# Substitutions in a minibinder against a putative molybdenum carrier protein

The starting design is a 66-residue minibinder with two helices, a short strand between them and an acidic tail. Its target is a putative molybdenum carrier protein from Gammaproteobacteria. All structures and binding effects described here are computed, not measured.

Target sequence: MTLQRIISGGQTGADRGALDAALEAGFPCGGWCPDGRKAEDGPIDPRYPVEALPGAGYRKRTIRNIQDSDGTVIFSPGEPVGGSALTFAQCERLGKPCLVIDTSQYTPTRAAEVLEGTLQQRHIQVLNVAGSSEGRNPGIQTYVRETFGVLLGSGRRKESLVDR

Starting design: QEERKREKKKKAAFLYKEIRKLYRGYKKKSENGDVKVNGGNKEMAKAAKLLDEIEDDDDDDDDDFQ

Predicted starting complex, target first:
Amino acid sequence: MTLQRIISGGQTGADRGALDAALEAGFPCGGWCPDGRKAEDGPIDPRYPVEALPGAGYRKRTIRNIQDSDGTVIFSPGEPVGGSALTFAQCERLGKPCLVIDTSQYTPTRAAEVLEGTLQQRHIQVLNVAGSSEGRNPGIQTYVRETFGVLLGSGRRKESLVDR
Amino acid sequence: QEERKREKKKKAAFLYKEIRKLYRGYKKKSENGDVKVNGGNKEMAKAAKLLDEIEDDDDDDDDDFQ
Repeated sequence: MTLQRIISGGQTGADRGALDAALEAGFPCGGWCPDGRKAEDGPIDPRYPVEALPGAGYRKRTIRNIQDSDGTVIFSPGEPVGGSALTFAQCERLGKPCLVIDTSQYTPTRAAEVLEGTLQQRHIQVLNVAGSSEGRNPGIQTYVRETFGVLLGSGRRKESLVDR
Repeated sequence: QEERKREKKKKAAFLYKEIRKLYRGYKKKSENGDVKVNGGNKEMAKAAKLLDEIEDDDDDDDDDFQ
């Protein structure tokens, strides 16, 4: 697996689910969060290894994470809305690979398969994760955590077997 | 005052409509496995830049940012 690092903005929901899974797997993760470690549920817990971008709100830290990545995955039930739509537009503007996973269409296992294929095809080493907040779409944090749990377990074992 | 808030909401609604059109095009291309890397089209670049300007104005208002 070419993936080396997972980053996000640290928001509840998709951002946090990816960090949860990376921490559980011992997989490198980080990213830029807003100044003051701002998130929907209050200041982001210090256990999440995100770094506050001085003077930045949600918008600036999202742009910076896209710029620092090789590609972005967006998790959204149906069409991206709100901040997820803005993230999609910014990826298109910046010419960065962008995969949108419709959480109403795929199970976490199927989502992991689609994501793994994109990571290999695009040779993504640093993946930015975005999507709905937990407040907007309850349950999405668990969905994303499970998706990355499958991805990080499957990709690591497949890569080890192939290297033989 | 309230006029400025109404103008911002109108601009945001227009921009979200444009983003939905772009997403629909993306969805057709992703069915063929083709994802553009070169920044998409020039109209998208203008729309994204305008969205950045609107969000700068509303950074402390979380109603539109998720």

The binder's first helix lays Y16, I19, Y23 and Y26 across a largely nonpolar target patch that includes A85, L86, F88, A89 and V100, while its R20 and R24 form salt bridges with target E79. The second helix brings M44, A48 and L51 against the target helix bearing L86 to R93, and the tail runs past target R59 and R136.

Every substitution is in the binder, and each mutant is compared with the parent sequence, meaning the best design so far.

## 1. L22→M

L22→M, in the first helix, is computed to be neutral. The leucine only grazes target F88, and methionine finds no lasting partner. Binder Y26 and V35 gain contacts elsewhere, to no net advantage, so the parent sequence stands.

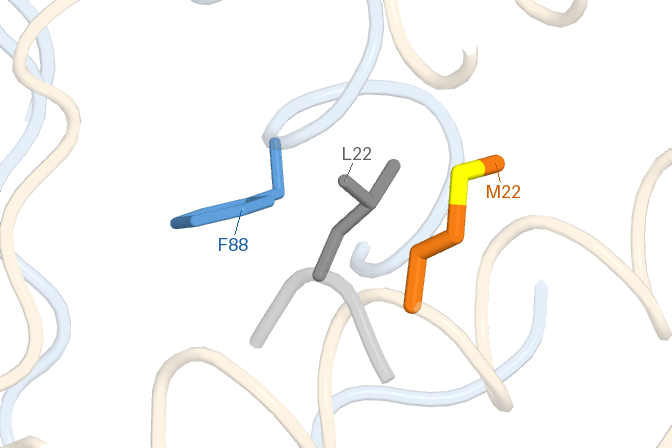
L22→M near target F88, with the old side chain gray, the new one orange and target residues blue. Dashes in these pictures mark polar contacts in a single prediction; some don't hold up in repeat predictions, and the text doesn't count them.

## 2. L51→A and E55→R

Together, L51→A and E55→R are computed to be unfavorable and are dropped. In the parent sequence, L51 in the second helix lies against target L86, and E55 just beyond it against target R59. The mutant cannot be placed reliably, so its contacts are unknown. Lost nonpolar surface and repulsion between arginines are both plausible causes.

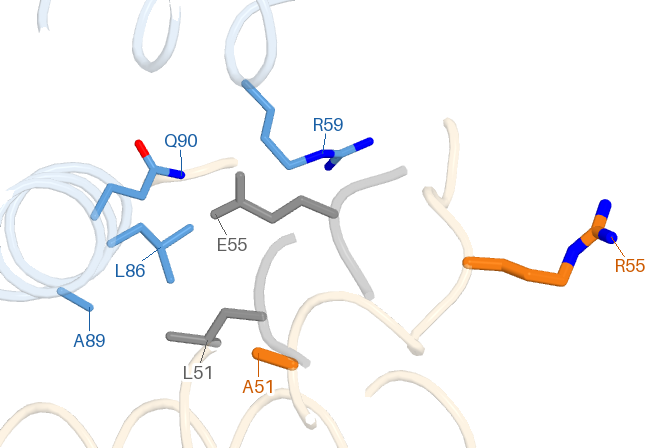
L51→A and E55→R laid onto the earlier pose, with target R59, L86, A89 and Q90.

## 3. G33→A, D34→E and N38→D

The combination of G33→A, D34→E and N38→D, in the loops flanking the strand, is computed to be favorable. Where glycine had no stable contact, A33 meets target Q105 and Y106 and forms a backbone hydrogen bond with target D102. D34 only brushed target R122, whereas the longer E34 reaches target V114. Position 38 moves from the fringe of target G95 to sit, as an aspartate, near the like charge of target E92.

Binder V35 also pairs its backbone with target V100, but it does so in the neutral first mutant too. I suspect the better-seated loop matters more, though no single substitution can be credited. This mutant becomes the parent sequence.

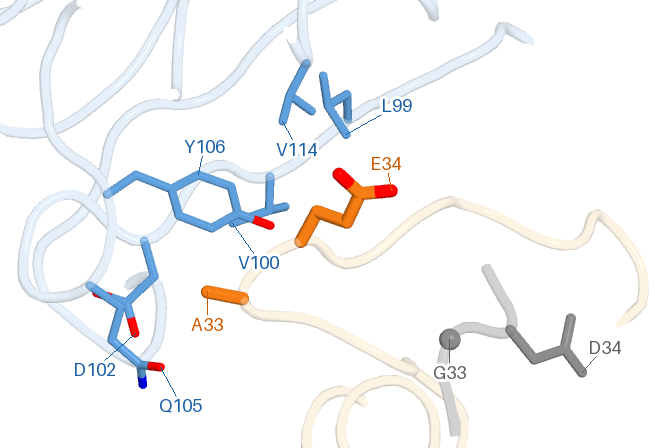
G33→A and D34→E with target D102, Q105, Y106 and V114, the old binder laid onto the new pose.

## 4. M44→L, D56→E and Q66→D

For M44→L, D56→E and Q66→D, the computed effect is neutral, and none is kept. Leucine covers the same target F88, A89 and E92 as methionine. In the tail, E56 gives up the aspartate's salt bridge with target R59 and hydrogen bonds to the target backbone at G57 and K60, while D66 loosens the contact with target R136. These tail contacts may be dispensable, or offset by a new salt bridge from binder K27 to target D102.

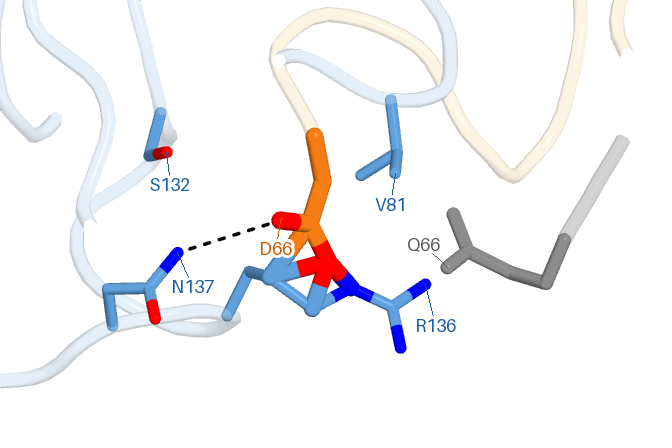
Q66→D with target V81 and R136, the old binder laid onto the new pose.

## 5. A48→G

Introducing A48→G in the second helix makes no clear computed difference. Alanine nestles against target A89, Q90 and R93, whereas glycine only skims R93. The binder shifts and gains contacts through its first helix, which may compensate. The parent sequence is retained.

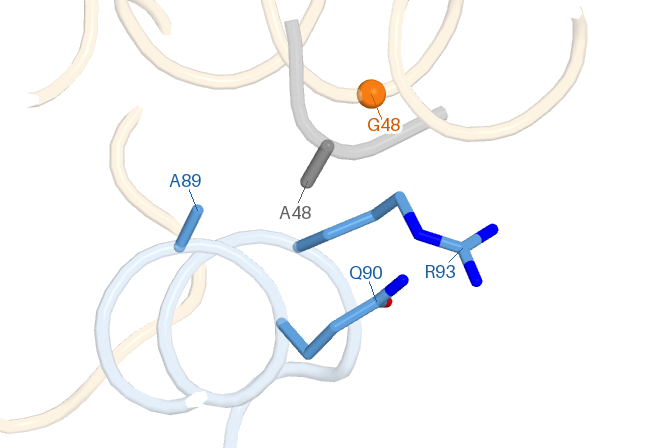
A48→G with target A89, Q90 and R93.

## 6. V37→I and D56→A

Pairing V37→I with D56→A is computed to be unfavorable. In the strand, isoleucine keeps valine's backbone pairing with target C98 and its contacts with target F88 and E92, but no longer rests against C98. Nearby, binder A33 and V35 each lose an interaction. A56 leaves the target's G57 to K60 segment, as E56 did without net cost, which casts some suspicion on the bulkier isoleucine. Both are discarded.

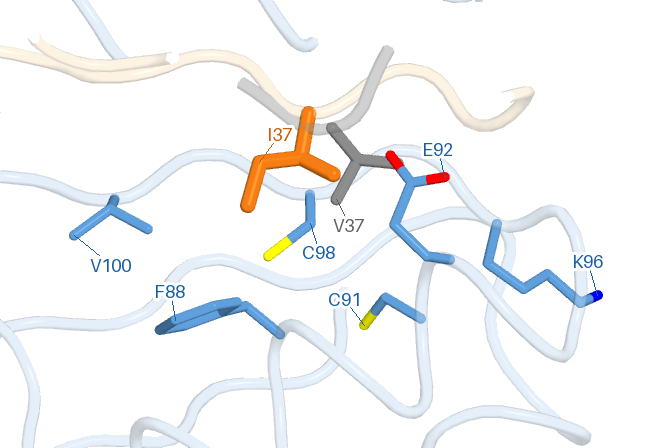
V37→I with target F88, E92, C98 and V100.

## 7. D38→L, K49→R and D61→E

The mutant carrying D38→L, K49→R and D61→E is computed to be level with the parent sequence, which stays. L38 removes the like-charge pairing with target E92 but scarcely engages it. R49 in the second helix and E61 in the tail draw back from target R93 and Y58, respectively. Any electrostatic relief may be cancelled by the looser contacts.

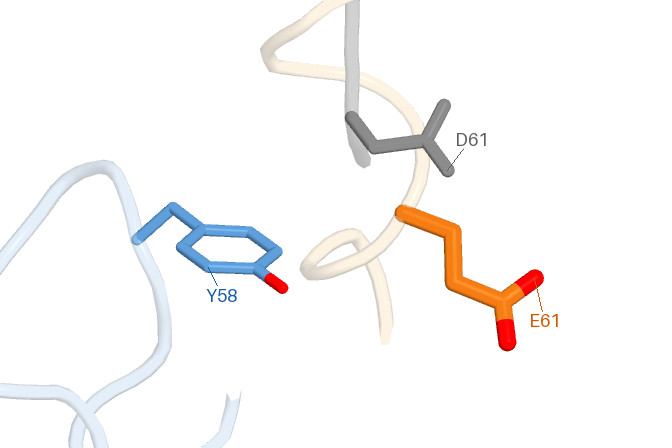
D61→E beside target Y58.

## 8. E55→L

On its own, E55→L is computed to be favorable. Just past the second helix, glutamate offered target R59 only a backbone hydrogen bond. Leucine keeps that bond and also lies against the arginine, whose long aliphatic stem can suit a nonpolar neighbor. The binder shifts as well, with its N32 replacing A33 at target Y106, so the gain may not be purely local. L55 is carried forward.

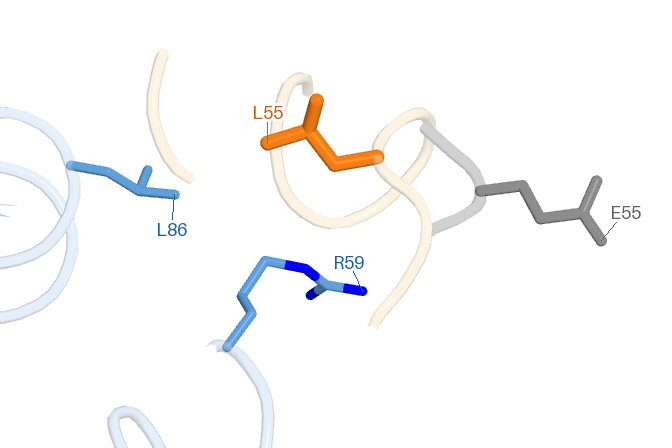
E55→L with target R59 and L86, the old binder laid onto the new pose.

## 9. K36→L and D52→N

Adding K36→L and D52→N is computed to be favorable. In the strand, lysine put a positive charge beside target R122. Leucine removes that and settles against target L99, T118 and R122. In the second helix, D52 had a salt bridge with target R59, and the neutral N52 instead hydrogen-bonds to both R59 and target Q90. The pose adjusts, returning binder A33 to target Q105 and Y106. Trading repulsion for nonpolar contact is an attractive explanation, but the substitutions are not tested apart. Both enter the parent sequence.

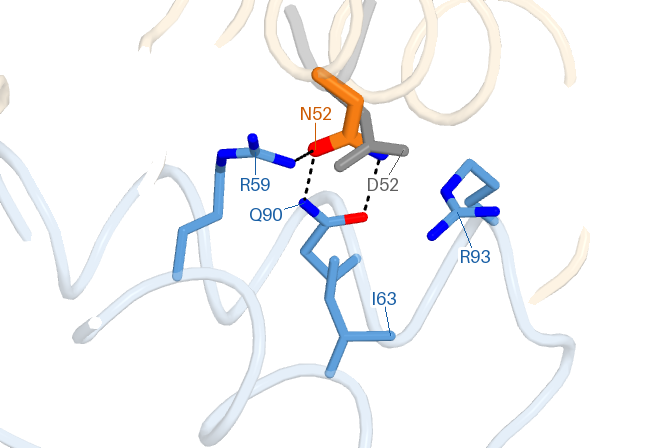
D52→N with target R59, Q90 and R93.

## 10. F65→R and Q66→D

At the tail's tip, F65→R with Q66→D is computed to be neutral. F65 only brushed target V81, G82 and G83, and Q66 leaned on target R136. Neither replacement holds a contact, suggesting that the tip contributes little. Neither is adopted.

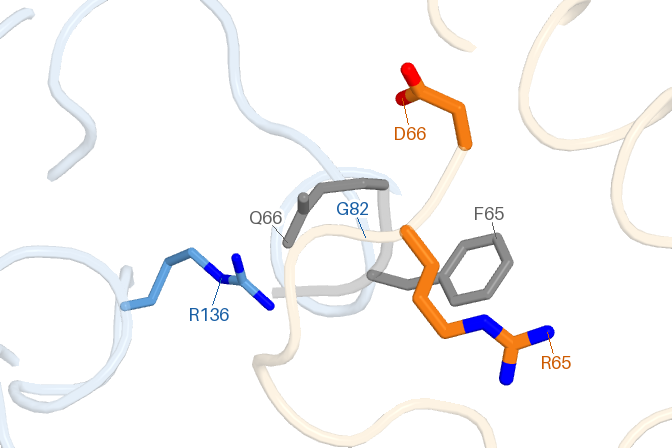
F65→R and Q66→D near target G82 and R136.

## 11. Q66→D

Q66→D alone leaves predicted binding essentially unchanged. The glutamine's contact with target R136 disappears, and the aspartate forms no salt bridge in its place, perhaps because the chain end is mobile. The parent sequence keeps Q66.

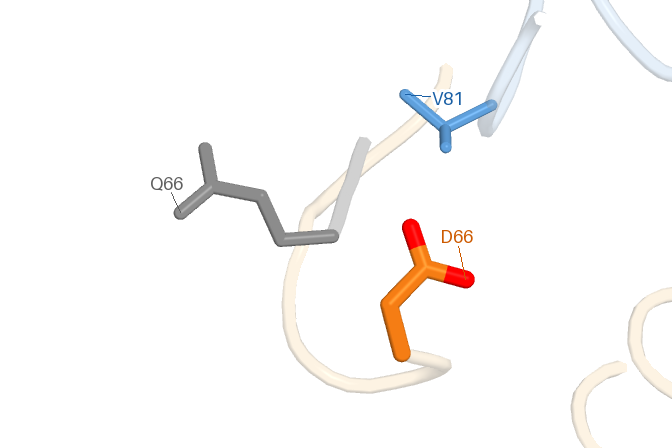
Q66→D near target V81, the old binder laid onto the new pose.

## 12. Y23→I and A48→L

Combining Y23→I and A48→L is computed to be strongly unfavorable. From the first helix, tyrosine spans target E79, P80, F88 and V100. The shorter, branched isoleucine keeps P80 and F88 and adds target A85, but loses E79 and V100. L48 meets the same target A89, Q90 and R93 as alanine, yet its bulk could displace the second helix, and binder L55 does lose its hydrogen bond to target R59. Either substitution could be responsible, and both are rejected.

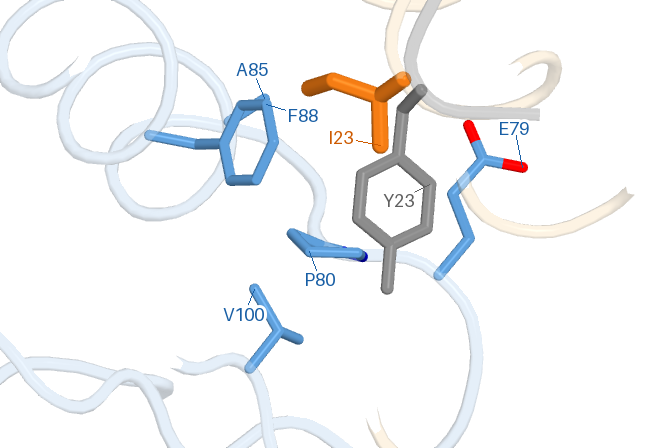
Y23→I with target E79, P80, A85, F88 and V100.

## 13. F65→R

Taken alone, F65→R is computed to have no appreciable effect. A glancing contact with target V81, G82 and G83 becomes an equally faint one with target R136. This position seems peripheral, and the parent sequence is unchanged.

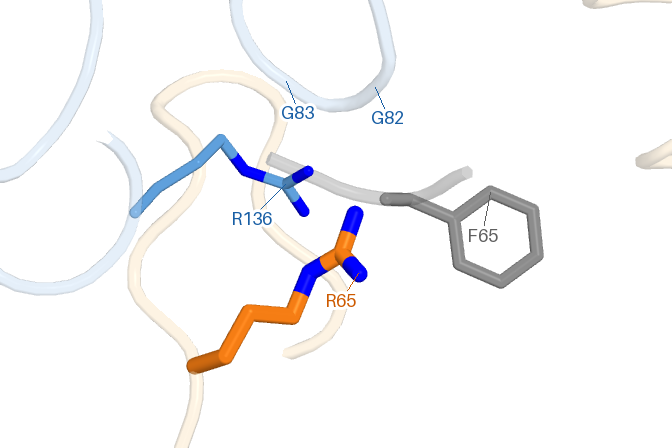
F65→R with target G82, G83 and R136, the old binder laid onto the new pose.

## 14. V37→I, M44→L and D64→L

The set V37→I, M44→L and D64→L is computed to be unfavorable and is not kept. I37 stays paired with target C98 but loses side-chain contact with target E92, while binder Y26 loses its hydrogen bond to E92 and binder L36 and D38 leave target R122. L44 preserves methionine's contacts, and L64 forfeits only a marginal one with target R136. A disturbed strand is the likelier cause, though this remains an inference.

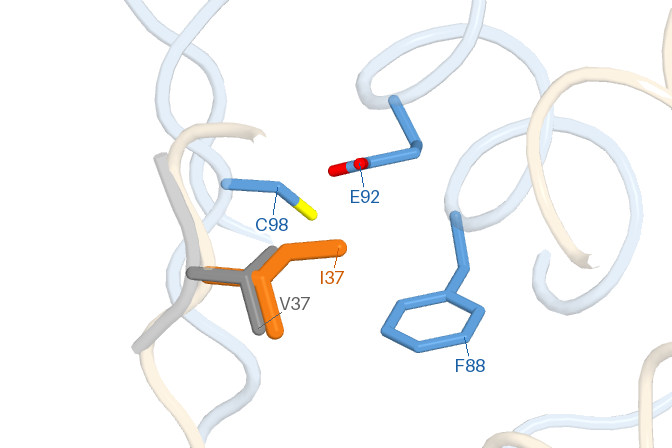
V37→I with target F88, E92 and C98.

## 15. K17→P and V37→I

With K17→P and V37→I, the computed effect is strongly unfavorable, and the parent sequence stands. Neither residue at position 17 engages the target, and I37 keeps valine's partners, target F88, E92 and C98, so the contacts do not explain the result. Proline lacks the amide hydrogen a helix needs and may distort the first helix, although isoleucine could share the blame.

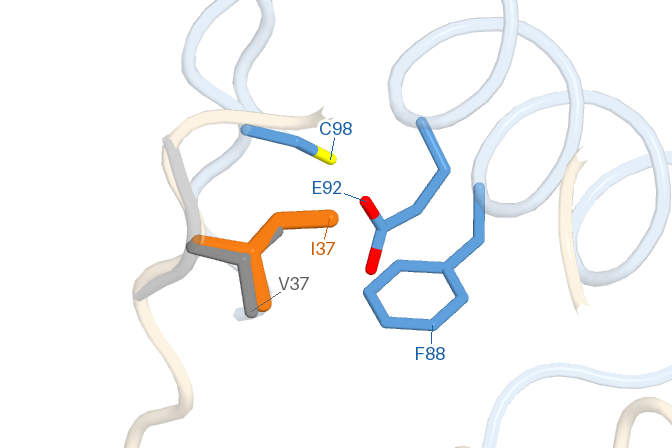
V37→I beside target F88, E92 and C98.

## 16. A48→G

In the present parent sequence, A48→G is computed to be unfavorable and is set aside. Alanine's close fit against target A89, Q90 and R93 gives way to a backbone hydrogen bond with Q90. Glycine removes a methyl group and tends to weaken helices. Its neutral result in mutant 5 suggests that the cost depends on the surrounding sequence and pose.

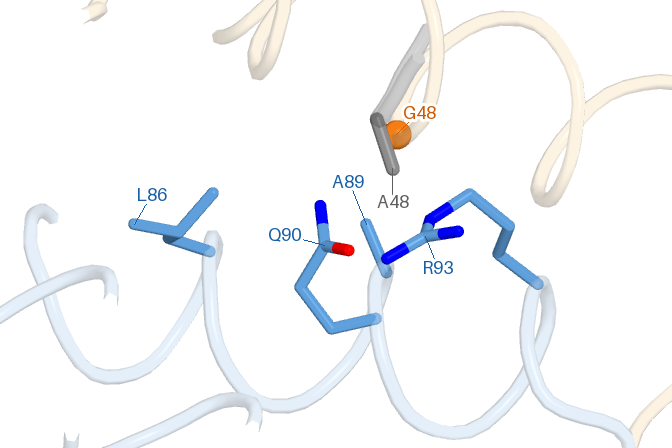
A48→G with target L86, A89, Q90 and R93.

## The resulting design

The best design is mutant 9, which carries G33→A, D34→E, K36→L, N38→D, D52→N and E55→L. Its interface is modelled with confidence, and its predicted binding is far more favorable than that of the starting design.

Final sequence: QEERKREKKKKAAFLYKEIRKLYRGYKKKSENAEVLVDGGNKEMAKAAKLLNEILDDDDDDDDDFQ

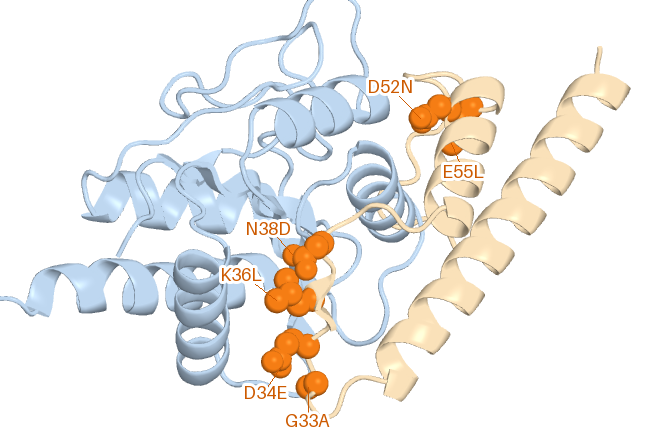
The whole final complex, with the target pale blue, the binder pale orange and side chains that differ from the start as orange spheres.

## What this target wants from a binder

The predictions favor nonpolar cover for the target surface around F88 and A89, supplied by binder I19, Y23, Y26, V37 and M44. They favor a small alanine at binder position 48 and leucine at 51 against target L86, with the binder's R24 pairing with target E79 at the rim.

They also favor a binder strand whose V35 and V37 pair with the target backbone at V100 and C98. Around it, the preferred combination is A33 and E34 at target Y106, a nonpolar L36 against target L99 and T118, and D38, which ends up in a salt bridge with target R122. At target R59, hydrogen bonding from binder N52 and nonpolar contact from L55 are preferred to the original acidic pair.

The predictions argue against glycine at binder position 48 in this final setting. Isoleucine at 37 appears only in unfavorable mutants, though never alone. Proline in the first helix, loss of the aromatic ring at 23, bulk at 48, alanine at 51 and arginine at 55 deserve similar caution. The substitutions tried at binder positions 22, 65 and 66 make little predicted difference.